# An antibody Fv against a streptococcal DUF551 protein

The binder covered a surface of strands and adjoining loops on a DUF551 domain-containing protein from Streptococcus. Aromatic and aliphatic side chains lay there beside several glutamates.

Target, possibly one domain of the protein: MKWNKLTKRTLTDEEKELYPNCDFMWDGNTPDIGERVLVFSYGEVEVDTWEDFGANGVGFENYDDEVIYWMSLPGSPVEELE

Starting Fv: VH: QVQLVQSGAEVKKPGSSVKVSCKASGGSISFSRVSWVRQAPGQGLEWMGWIFPLDDVTNYAQKFQGRVIITADESSNTAYMELNSLKSEDTAVYYCAKETWFYTIIDGGIDIEYEVIWGQGTMVTVSS VL: DIVLTQTPLSLPVSLGDQASISCRSSQSSPQSKPRPSYHWYLQKPGQSPKLLIYKLSNRASGVPDRFSGSGSGTDFTLKISRVEAEDLGVYFCSQSYKGLTETFGAGTKLELK

Co-folded model of the target and the binder:
Amino acid sequence: MKWNKLTKRTLTDEEKELYPNCDFMWDGNTPDIGERVLVFSYGEVEVDTWEDFGANGVGFENYDDEVIYWMSLPGSPVEELE
Amino acid sequence: QVQLVQSGAEVKKPGSSVKVSCKASGGSISFSRVSWVRQAPGQGLEWMGWIFPLDDVTNYAQKFQGRVIITADESSNTAYMELNSLKSEDTAVYYCAKETWFYTIIDGGIDIEYEVIWGQGTMVTVSS
Amino acid sequence: DIVLTQTPLSLPVSLGDQASISCRSSQSSPQSKPRPSYHWYLQKPGQSPKLLIYKLSNRASGVPDRFSGSGSGTDFTLKISRVEAEDLGVYFCSQSYKGLTETFGAGTKLELK
């Protein structure tokens, strides 16, 4: 199984307009909006959802640590097409 | 089968420092949190902080910020806790705990389990 | 800062009794994300603590089914359906908040009458 590593980066000027209440964006290969995935965050493993929170940014519902890993769940639309 | 073995008891003078080691066997510390928790005589448990060795990330309880240093050496599978500027109220048993989350892919989903393995504790006595 | 309040602090029992220990978190909103994780530990005399229940209601490996956990909001409970001699010791609740901090309750001593 392959974990995707995400880290935080500063916003672009365009992103600052889209996400006025957020001071970072995720750098790396991200899940799709609404996708449920397996998350590994500072040793904790849990299923979480990648969401668009509007002005508050884009990211996981329950995790916003500086470094997060994720992988697709079995049976997701993306995995089944593979 | 995972075991944590801590370094031996220490007697220290006020103002000095102590560094306690915590060696893991039967499982790697790299993908786990290693927490340090102390217990003064007759008292409860007090969390001091943790390290996540994979990313070399530490987090300390506010009470110990500036006095505690938690490190890990992945090659020796050992975590360390150093407490500086010791006072008599730092007399306690110091524990390390390895917190690990496991997952298993099963029919129709993921099964997630949590394991916490504690070291045997290290008595640190601070007296003049 | 988060405070966990355990009740009672001392629980005298006879073997075979049902026992119940409560824990309340001072967190003002249980709906804040990330949600906290709640755990229970047992420390027998002269031993290191041992995980009993994690994330409110999940028994750790090797923990007998006479132990159960439950909770709602900021209140959570550990129950022992029939106390055995090996269950005696001090029980601690804990809360992990945002995955960053951990707090322990003051402990409940389960002891023979």
């Amino acid at each position: 199984m392959k974990w995707n590593k995400l880290t935080k980066r500063t916003l672009t000027d365009e992103e600052k307009e889209l996400y006025p209440n957020c001071d970072f964006m995720w750098d790396g290969n991200t899940p799709d909006i609404g996708e449920r995935v397996l998350v590994f965050s500072y040793g904790e493993v849990e299923v979480d959802t990648w969401e668009d929170f509007g002005a508050n940014g884009v990211g996981f519902e329950n995790y916003d640590d500086e470094v997060i890993y994720w992988m697709s769940l079995p049976g997701s639309p993306v995995e089944e097409l593979e | 089968q995972v075991q944590l073995v801590q370094s031996g008891a220490e007697v220290k003078k006020p103002g000095s420092s102590v560094k306690v080691s915590c060696k893991a066997s039967g499982g790697s510390i790299s993908f786990s949190r290693v927490s340090w928790v102390r217990q003064a005589p007759g008292q409860g448990l007090e969390w001091m902080g943790w390290i996540f060795p994979l990313d070399d990330v530490t987090n300390y309880a506010q009470k110990f910020q500036g006095r505690v240093i938690i490190t890990a050496d992945e090659s020796s599978n050992t975590a360390y806790m150093e407490l500086n500027s010791l006072k008599s109220e730092d007399t306690a048993v110091y524990y390390c705990a390895k917190e690990t989350w496991f997952y298993t892919i099963i029919d129709g989903g993921i099964d997630i389990e949590y394991e916490v393995i504690w070291g045997q504790g290290t008595m640190v006595t601070v007296s003049s | 800062d988060i405070v966990l309040t355990q009740t009672p602090l001392s629980l005298p029992v006879s073997l075979g009794d049902q026992a119940s220990i409560s824990c309340r978190s001072s967190q003002s909103s249980p709906q804040s994300k990330p949600r906290p994780s709640y755990h229970w530990y047992l420390q027998k005399p002269g031993q290191s603590p041992k995980l009993l229940i994690y994330k409110l209601s999940n028994r750790a490996s090797g923990v007998p089914d006479r132990f159960s956990g439950s909770g709602s909001g900021t209140d959570f409970t550990l129950k022992i359906s029939r106390v055995e001699a090996e269950d005696l010791g001090v029980y601690f609740c804990s809360q992990s908040y945002k995955g960053l901090t951990e707090t322990f309750g003051a402990g409940t001593k389960l002891e023979l009458k």

Every structure here was predicted, and every verdict came from a computed interface score, with no affinity measured. Binder residues carry VH or VL and are numbered sequentially along each chain; residues without a chain label belong to the target.

At the start, VH CDR-H1 and CDR-H2 covered F40, Y42, G43, V67 and Y69. CDR-H3 lay across G43 to E46 and reached W3, L38, L73 and P74, while VL met E44, E46, E61 and N62. Each mutant was compared with the parent sequence, meaning the best design up to that point.

## VL K33R + S37K

This mutant scored about level with the parent sequence and was not kept. In CDR-L1, VL K33 had rested against E61, whereas arginine only grazed E61 and N62. VL K37 turned a faint contact with E44 into salt bridges to E44 and E46 and a hydrogen bond to Y63. A gain at one position may have offset a loss at the other.

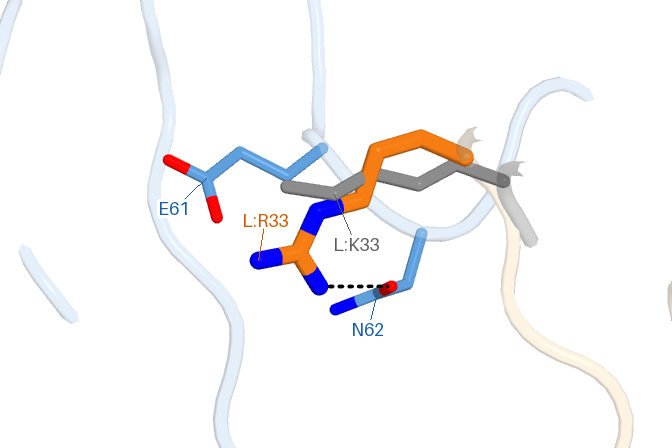
VL K33R near target E61 and N62, with the old side chain gray, the new one orange and target residues blue. Here and below, any dashes link polar atoms that lie close in one sampled model; the discussion ignores those that don't recur across predictions.

## VH R33N + VL P34A

These replacements were inferior by the score and were discarded. Asparagine in CDR-H1 preserved the hydrogen bond from VH R33 to the Y42 backbone, but removed a positive charge near E44. Alanine in CDR-L1 lost most of the contact VL P34 had made with N62. Either could have been responsible, and new contacts elsewhere did not compensate.

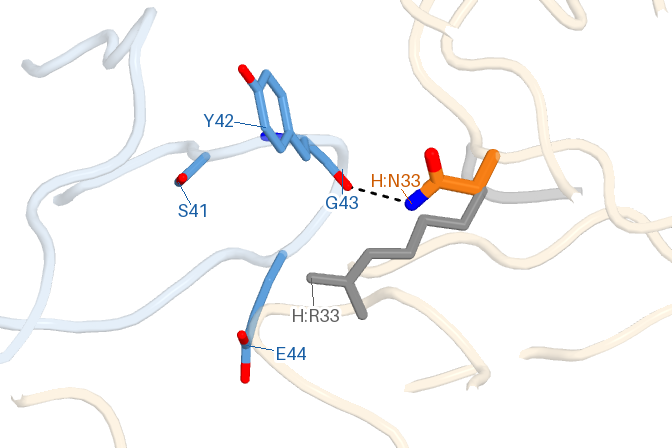
VH R33N beside target S41, Y42, G43 and E44.

## VH D55E + VL G99R

The pair was predicted to stabilize the complex and became the parent sequence. In CDR-H2, the longer VH E55 retained the aspartate's V67 contact and hydrogen bond to Y69, though it no longer packed against that ring. In CDR-L3, VL R99 brushed Y42 and D65, where glycine had made no lasting contact. Positive charge near D65 may have helped, but this mutant did not separate the two effects.

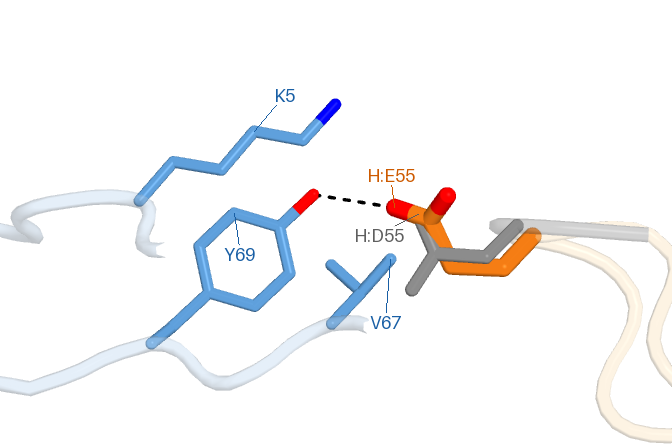
VH D55E with target K5, V67 and Y69.

## VH F52Y

Tyrosine at this CDR-H2 position was inferior by the score, so phenylalanine stayed. Both rings lay against F40, Y42 and G43, and the mutant even added contacts elsewhere, so the contacts did not explain the decline. Possibly the hydroxyl was poorly accommodated in this largely nonpolar site.

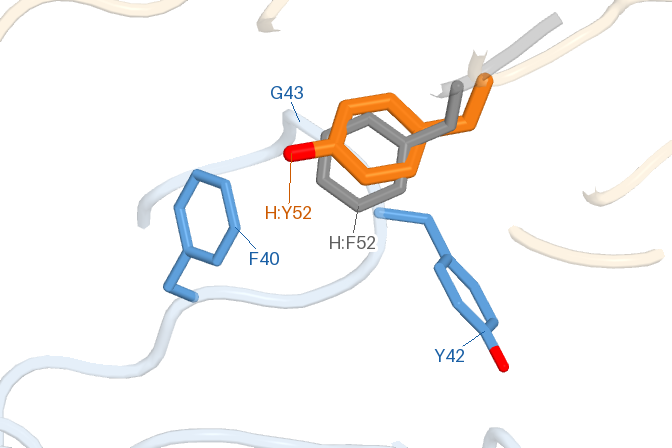
VH F52Y against target F40, Y42 and G43.

## VH F31Y + Y103G

This combination was predicted to destabilize the complex and was dropped. VH Y31 in CDR-H1 met F40 just as phenylalanine had. In CDR-H3, however, VH Y103 had covered L38 and M71, and glycine left only a marginal contact with V45. Lost hydrophobic packing was the likelier cause, although neither replacement was tested alone.

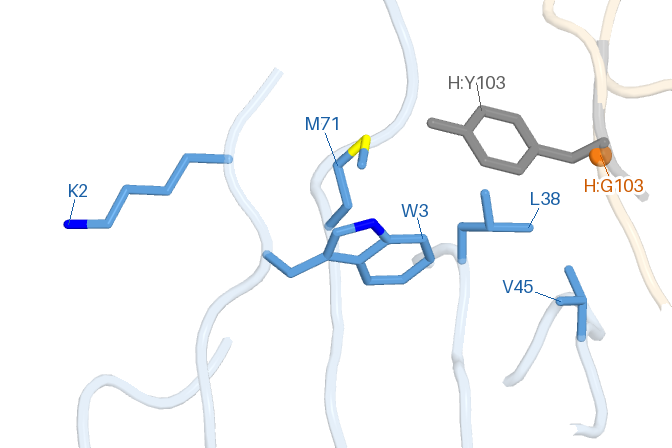
VH Y103G with target K2, W3, L38, V45 and M71.

## VH F52I + E55M

The mutant was far inferior by the score and was rejected. VH I52 reached only Y42, giving up F40 and G43. VH M55 touched F40, Y42 and V67 but lost the hydrogen bond to Y69. The bond from VH R33 to the Y42 backbone and a salt bridge from VL K33 to E61 also disappeared. Aliphatic bulk apparently could not stand in for a flat ring and a carboxylate together.

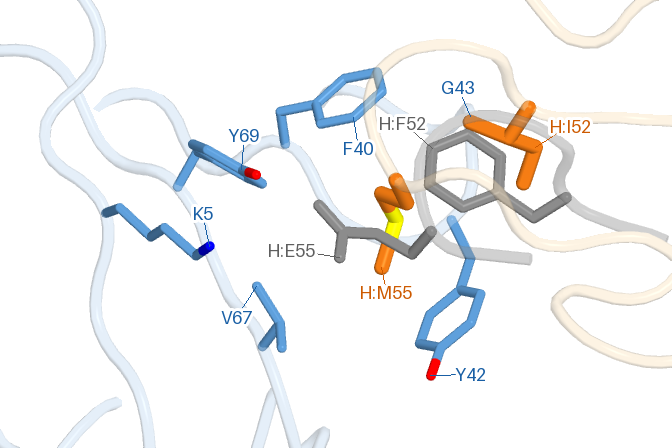
VH F52I and E55M among target K5, F40, Y42, G43, V67 and Y69.

## VH R33N + VL R99F

A large predicted destabilization ruled out this pair. VH N33 again held the Y42 backbone, and VL F99 packed against Y42, which arginine had only skimmed along with D65. The salt bridge between VL K33 and E61 was lost. Removing two positive charges facing an acidic surface plausibly cost more than the new aromatic contact returned.

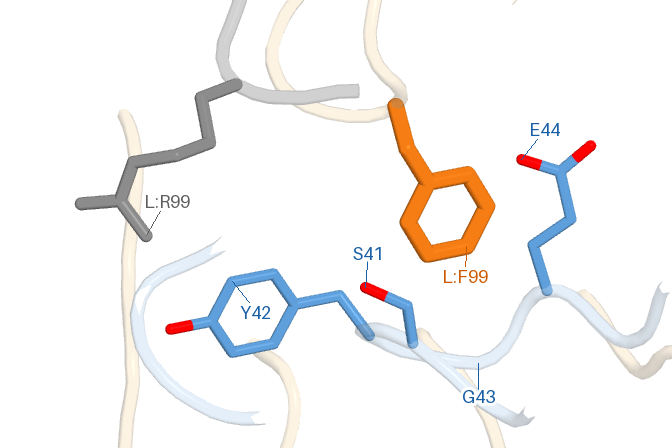
VL R99F near target S41, Y42, G43 and E44, with the old binder overlaid on the new pose.

## VL R35Y

The score was essentially unchanged, and the parent sequence was retained. Neither arginine nor tyrosine at this CDR-L1 position made a persistent target contact, which probably explained why such different chemistry mattered so little.

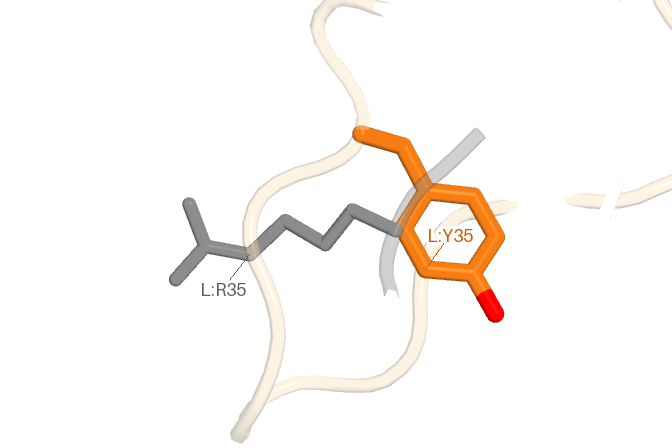
VL R35Y, with the old binder overlaid on the new pose and no target residue close enough to draw.

## VH W101R

Arginine here was far inferior by the score and was not adopted. VH W101 in CDR-H3 had lain against E44 and V45; the mutant could not be placed reliably on the target. Although arginine might seem suited to a nearby glutamate, the result suggested that this stretch of strand needed the broad indole surface.

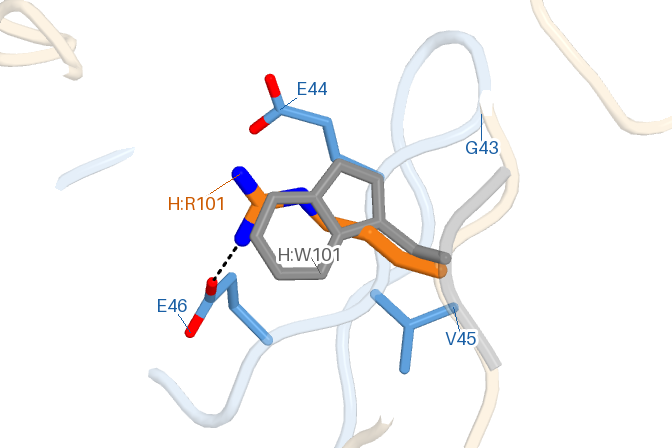
VH W101R beside target G43, E44, V45 and E46.

## VL K98P

Proline proved superior by the score and entered the parent sequence. Neither side chain at this CDR-L3 position consistently touched the target. Elsewhere, VH R33 gained a salt bridge to E44, while VL K33 lost its bridge to E61. Proline restricts the backbone and may have favored a useful loop shape, but no direct contact accounted for the gain.

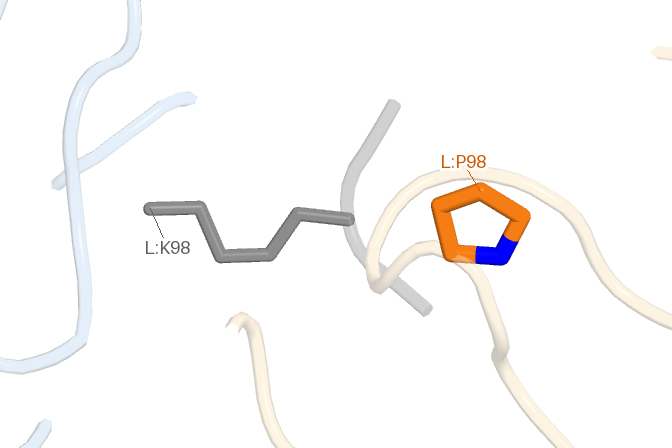
VL K98P, with the old binder overlaid on the new pose and no target residue within drawing range.

## VH R33E

This charge reversal was predicted to destabilize the complex severely and was discarded. VH R33 had bonded to the Y42 backbone and both packed and paired with E44. With glutamate, no dependable pose emerged. Repulsion from E44 was a reasonable inference, consistent with the poorer showing of both mutants that had neutralized this position.

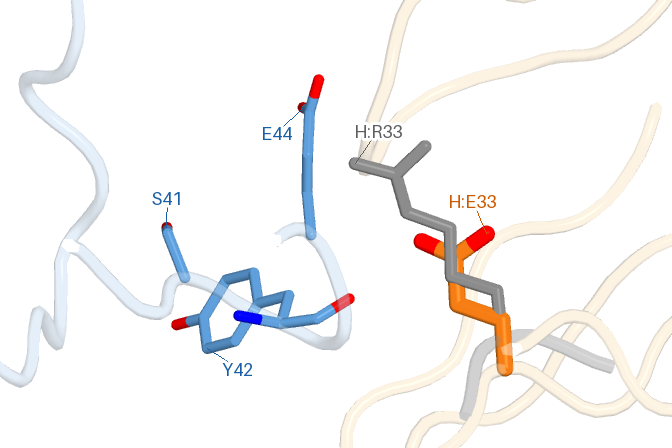
VH R33E near target S41, Y42 and E44.

## VL R35K + S37K

Together these replacements were superior by the score and were carried forward. VL K37 formed a salt bridge to E44, where serine now had no stable contact. VL K35 gave up the arginine's slight touch on N62, and VL P34 settled against that residue. The new ion pair was a plausible contributor, but VL S37K was never tested alone and had brought no net gain alongside VL K33R.

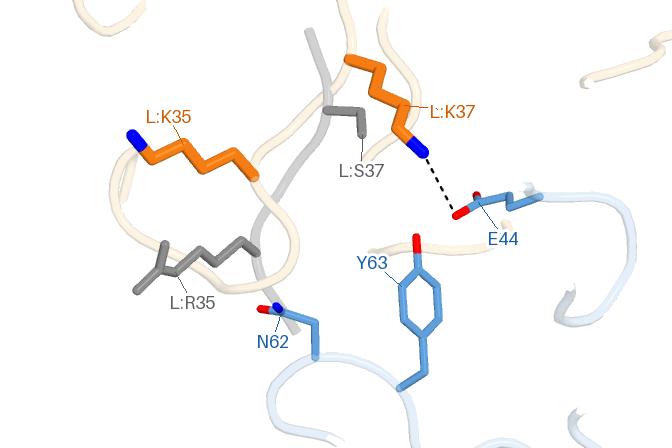
VL R35K and S37K with target E44, N62 and Y63.

## VL R99G

Restoring glycine was inferior by the score, so arginine remained. By this stage VL R99 packed against E44 and Y63 and formed salt bridges to E44 and D65; glycine merely approached Y42 and D65. VL P98 took up contacts with E44 and Y63 without making up the loss. This single replacement showed that arginine contributed in this background, probably through its reach and charge.

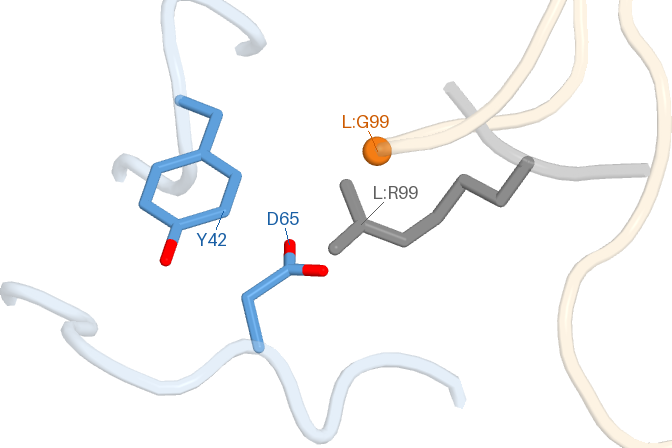
VL R99G near target Y42 and D65, with the old binder overlaid on the new pose.

## VH E55R

The replacement was predicted to destabilize the complex and was not retained. VH E55 now paired with K5 as well as bonding to Y69 and touching V67. Arginine kept only the V67 contact, and VH W50 lost its packing on Y42. Unlike the acidic patch around E44, this site appeared to prefer a negative partner.

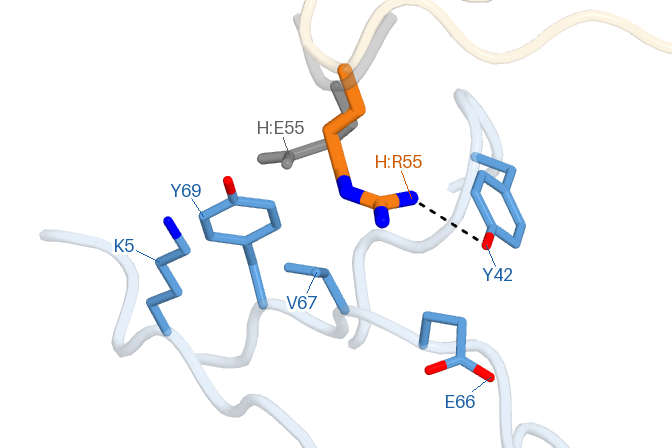
VH E55R with target K5, Y42, E66, V67 and Y69.

## VH F52K + VL K37R

By the score this mutant fell far below the parent sequence, which stood. VH F52 had covered F40, Y42 and G43, and VL K37 had paired with E44, but the mutant's pose was too uncertain to assign contacts. Trading the ring for a charge seemed the likelier culprit, since every departure from VH F52 had fared poorly. The effect of VL K37R remained unresolved.

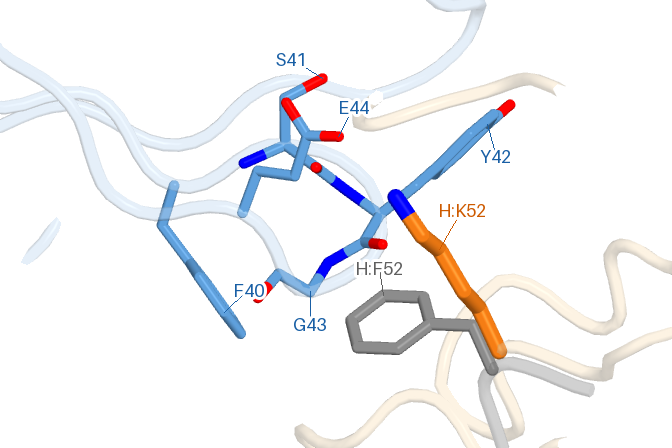
VH F52K by target F40, S41, Y42, G43 and E44, with the mutant overlaid on the earlier design's pose.

## VH E55Y + VL K55L

These replacements were predicted to be strongly destabilizing and were rejected. VH Y55 packed against Y42, V67 and Y69 and kept the Y69 hydrogen bond, but lost the K5 salt bridge. VH W50 and VH L54 lost their contacts with Y42 and Y69, respectively. In CDR-L2, leucine abolished the bridge from VL K55 to E46, although VL K37 picked up that glutamate. The two lost ion pairs and the displaced packing may all have contributed.

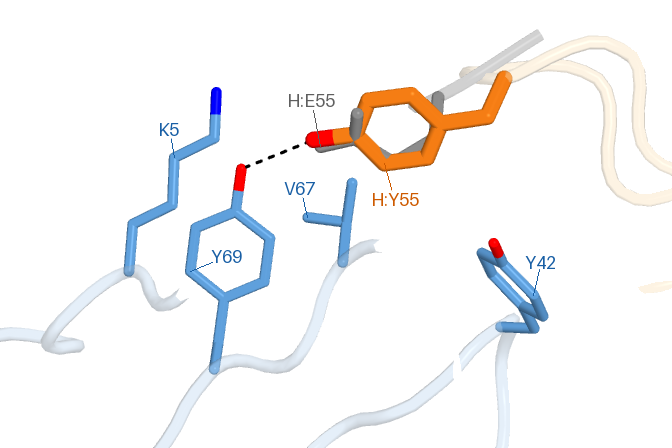
VH E55Y against target K5, Y42, V67 and Y69.

## The resulting design and the target's preferences

The best design carried VH D55E and VL R35K + S37K + K98P + G99R. It was far superior to the start by the score, although its predicted interface was only moderately confident.

Final Fv: VH: QVQLVQSGAEVKKPGSSVKVSCKASGGSISFSRVSWVRQAPGQGLEWMGWIFPLEDVTNYAQKFQGRVIITADESSNTAYMELNSLKSEDTAVYYCAKETWFYTIIDGGIDIEYEVIWGQGTMVTVSS VL: DIVLTQTPLSLPVSLGDQASISCRSSQSSPQSKPKPKYHWYLQKPGQSPKLLIYKLSNRASGVPDRFSGSGSGTDFTLKISRVEAEDLGVYFCSQSYPRLTETFGAGTKLELK

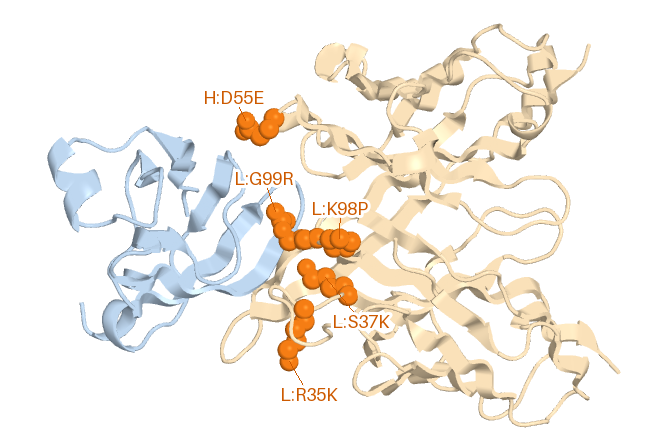
The whole final complex, with the target pale blue, the binder pale orange and side chains that differ from the start as orange spheres.

The predictions favored an aromatic core: VH F52 over F40, Y42 and G43, VH W101 over E44 and V45 and, on less direct evidence, VH Y103 over L38 and M71. Other hydrophobic contacts, including VH W50 on Y42 and VH I105 and VH I110 on P74, were present but never varied.

Around that core, the predictions favored charges matched to the local surface. Arginine suited VH position 33, facing E44 and the Y42 backbone, and VL position 99, facing E44 and D65. VL K33, VL K37 and VL K55 complemented E61, E44 and E46, though their individual contributions were not isolated. VH position 55 did best with glutamate, facing K5 and Y69. Away from direct contact, proline was preferred to lysine at VL position 98.

The predictions argued against shrinking or charging the core aromatics, adding even a hydroxyl to VH F52, reversing the charge of VH R33 or VH E55, and trading the surrounding charged side chains for extra hydrophobic packing.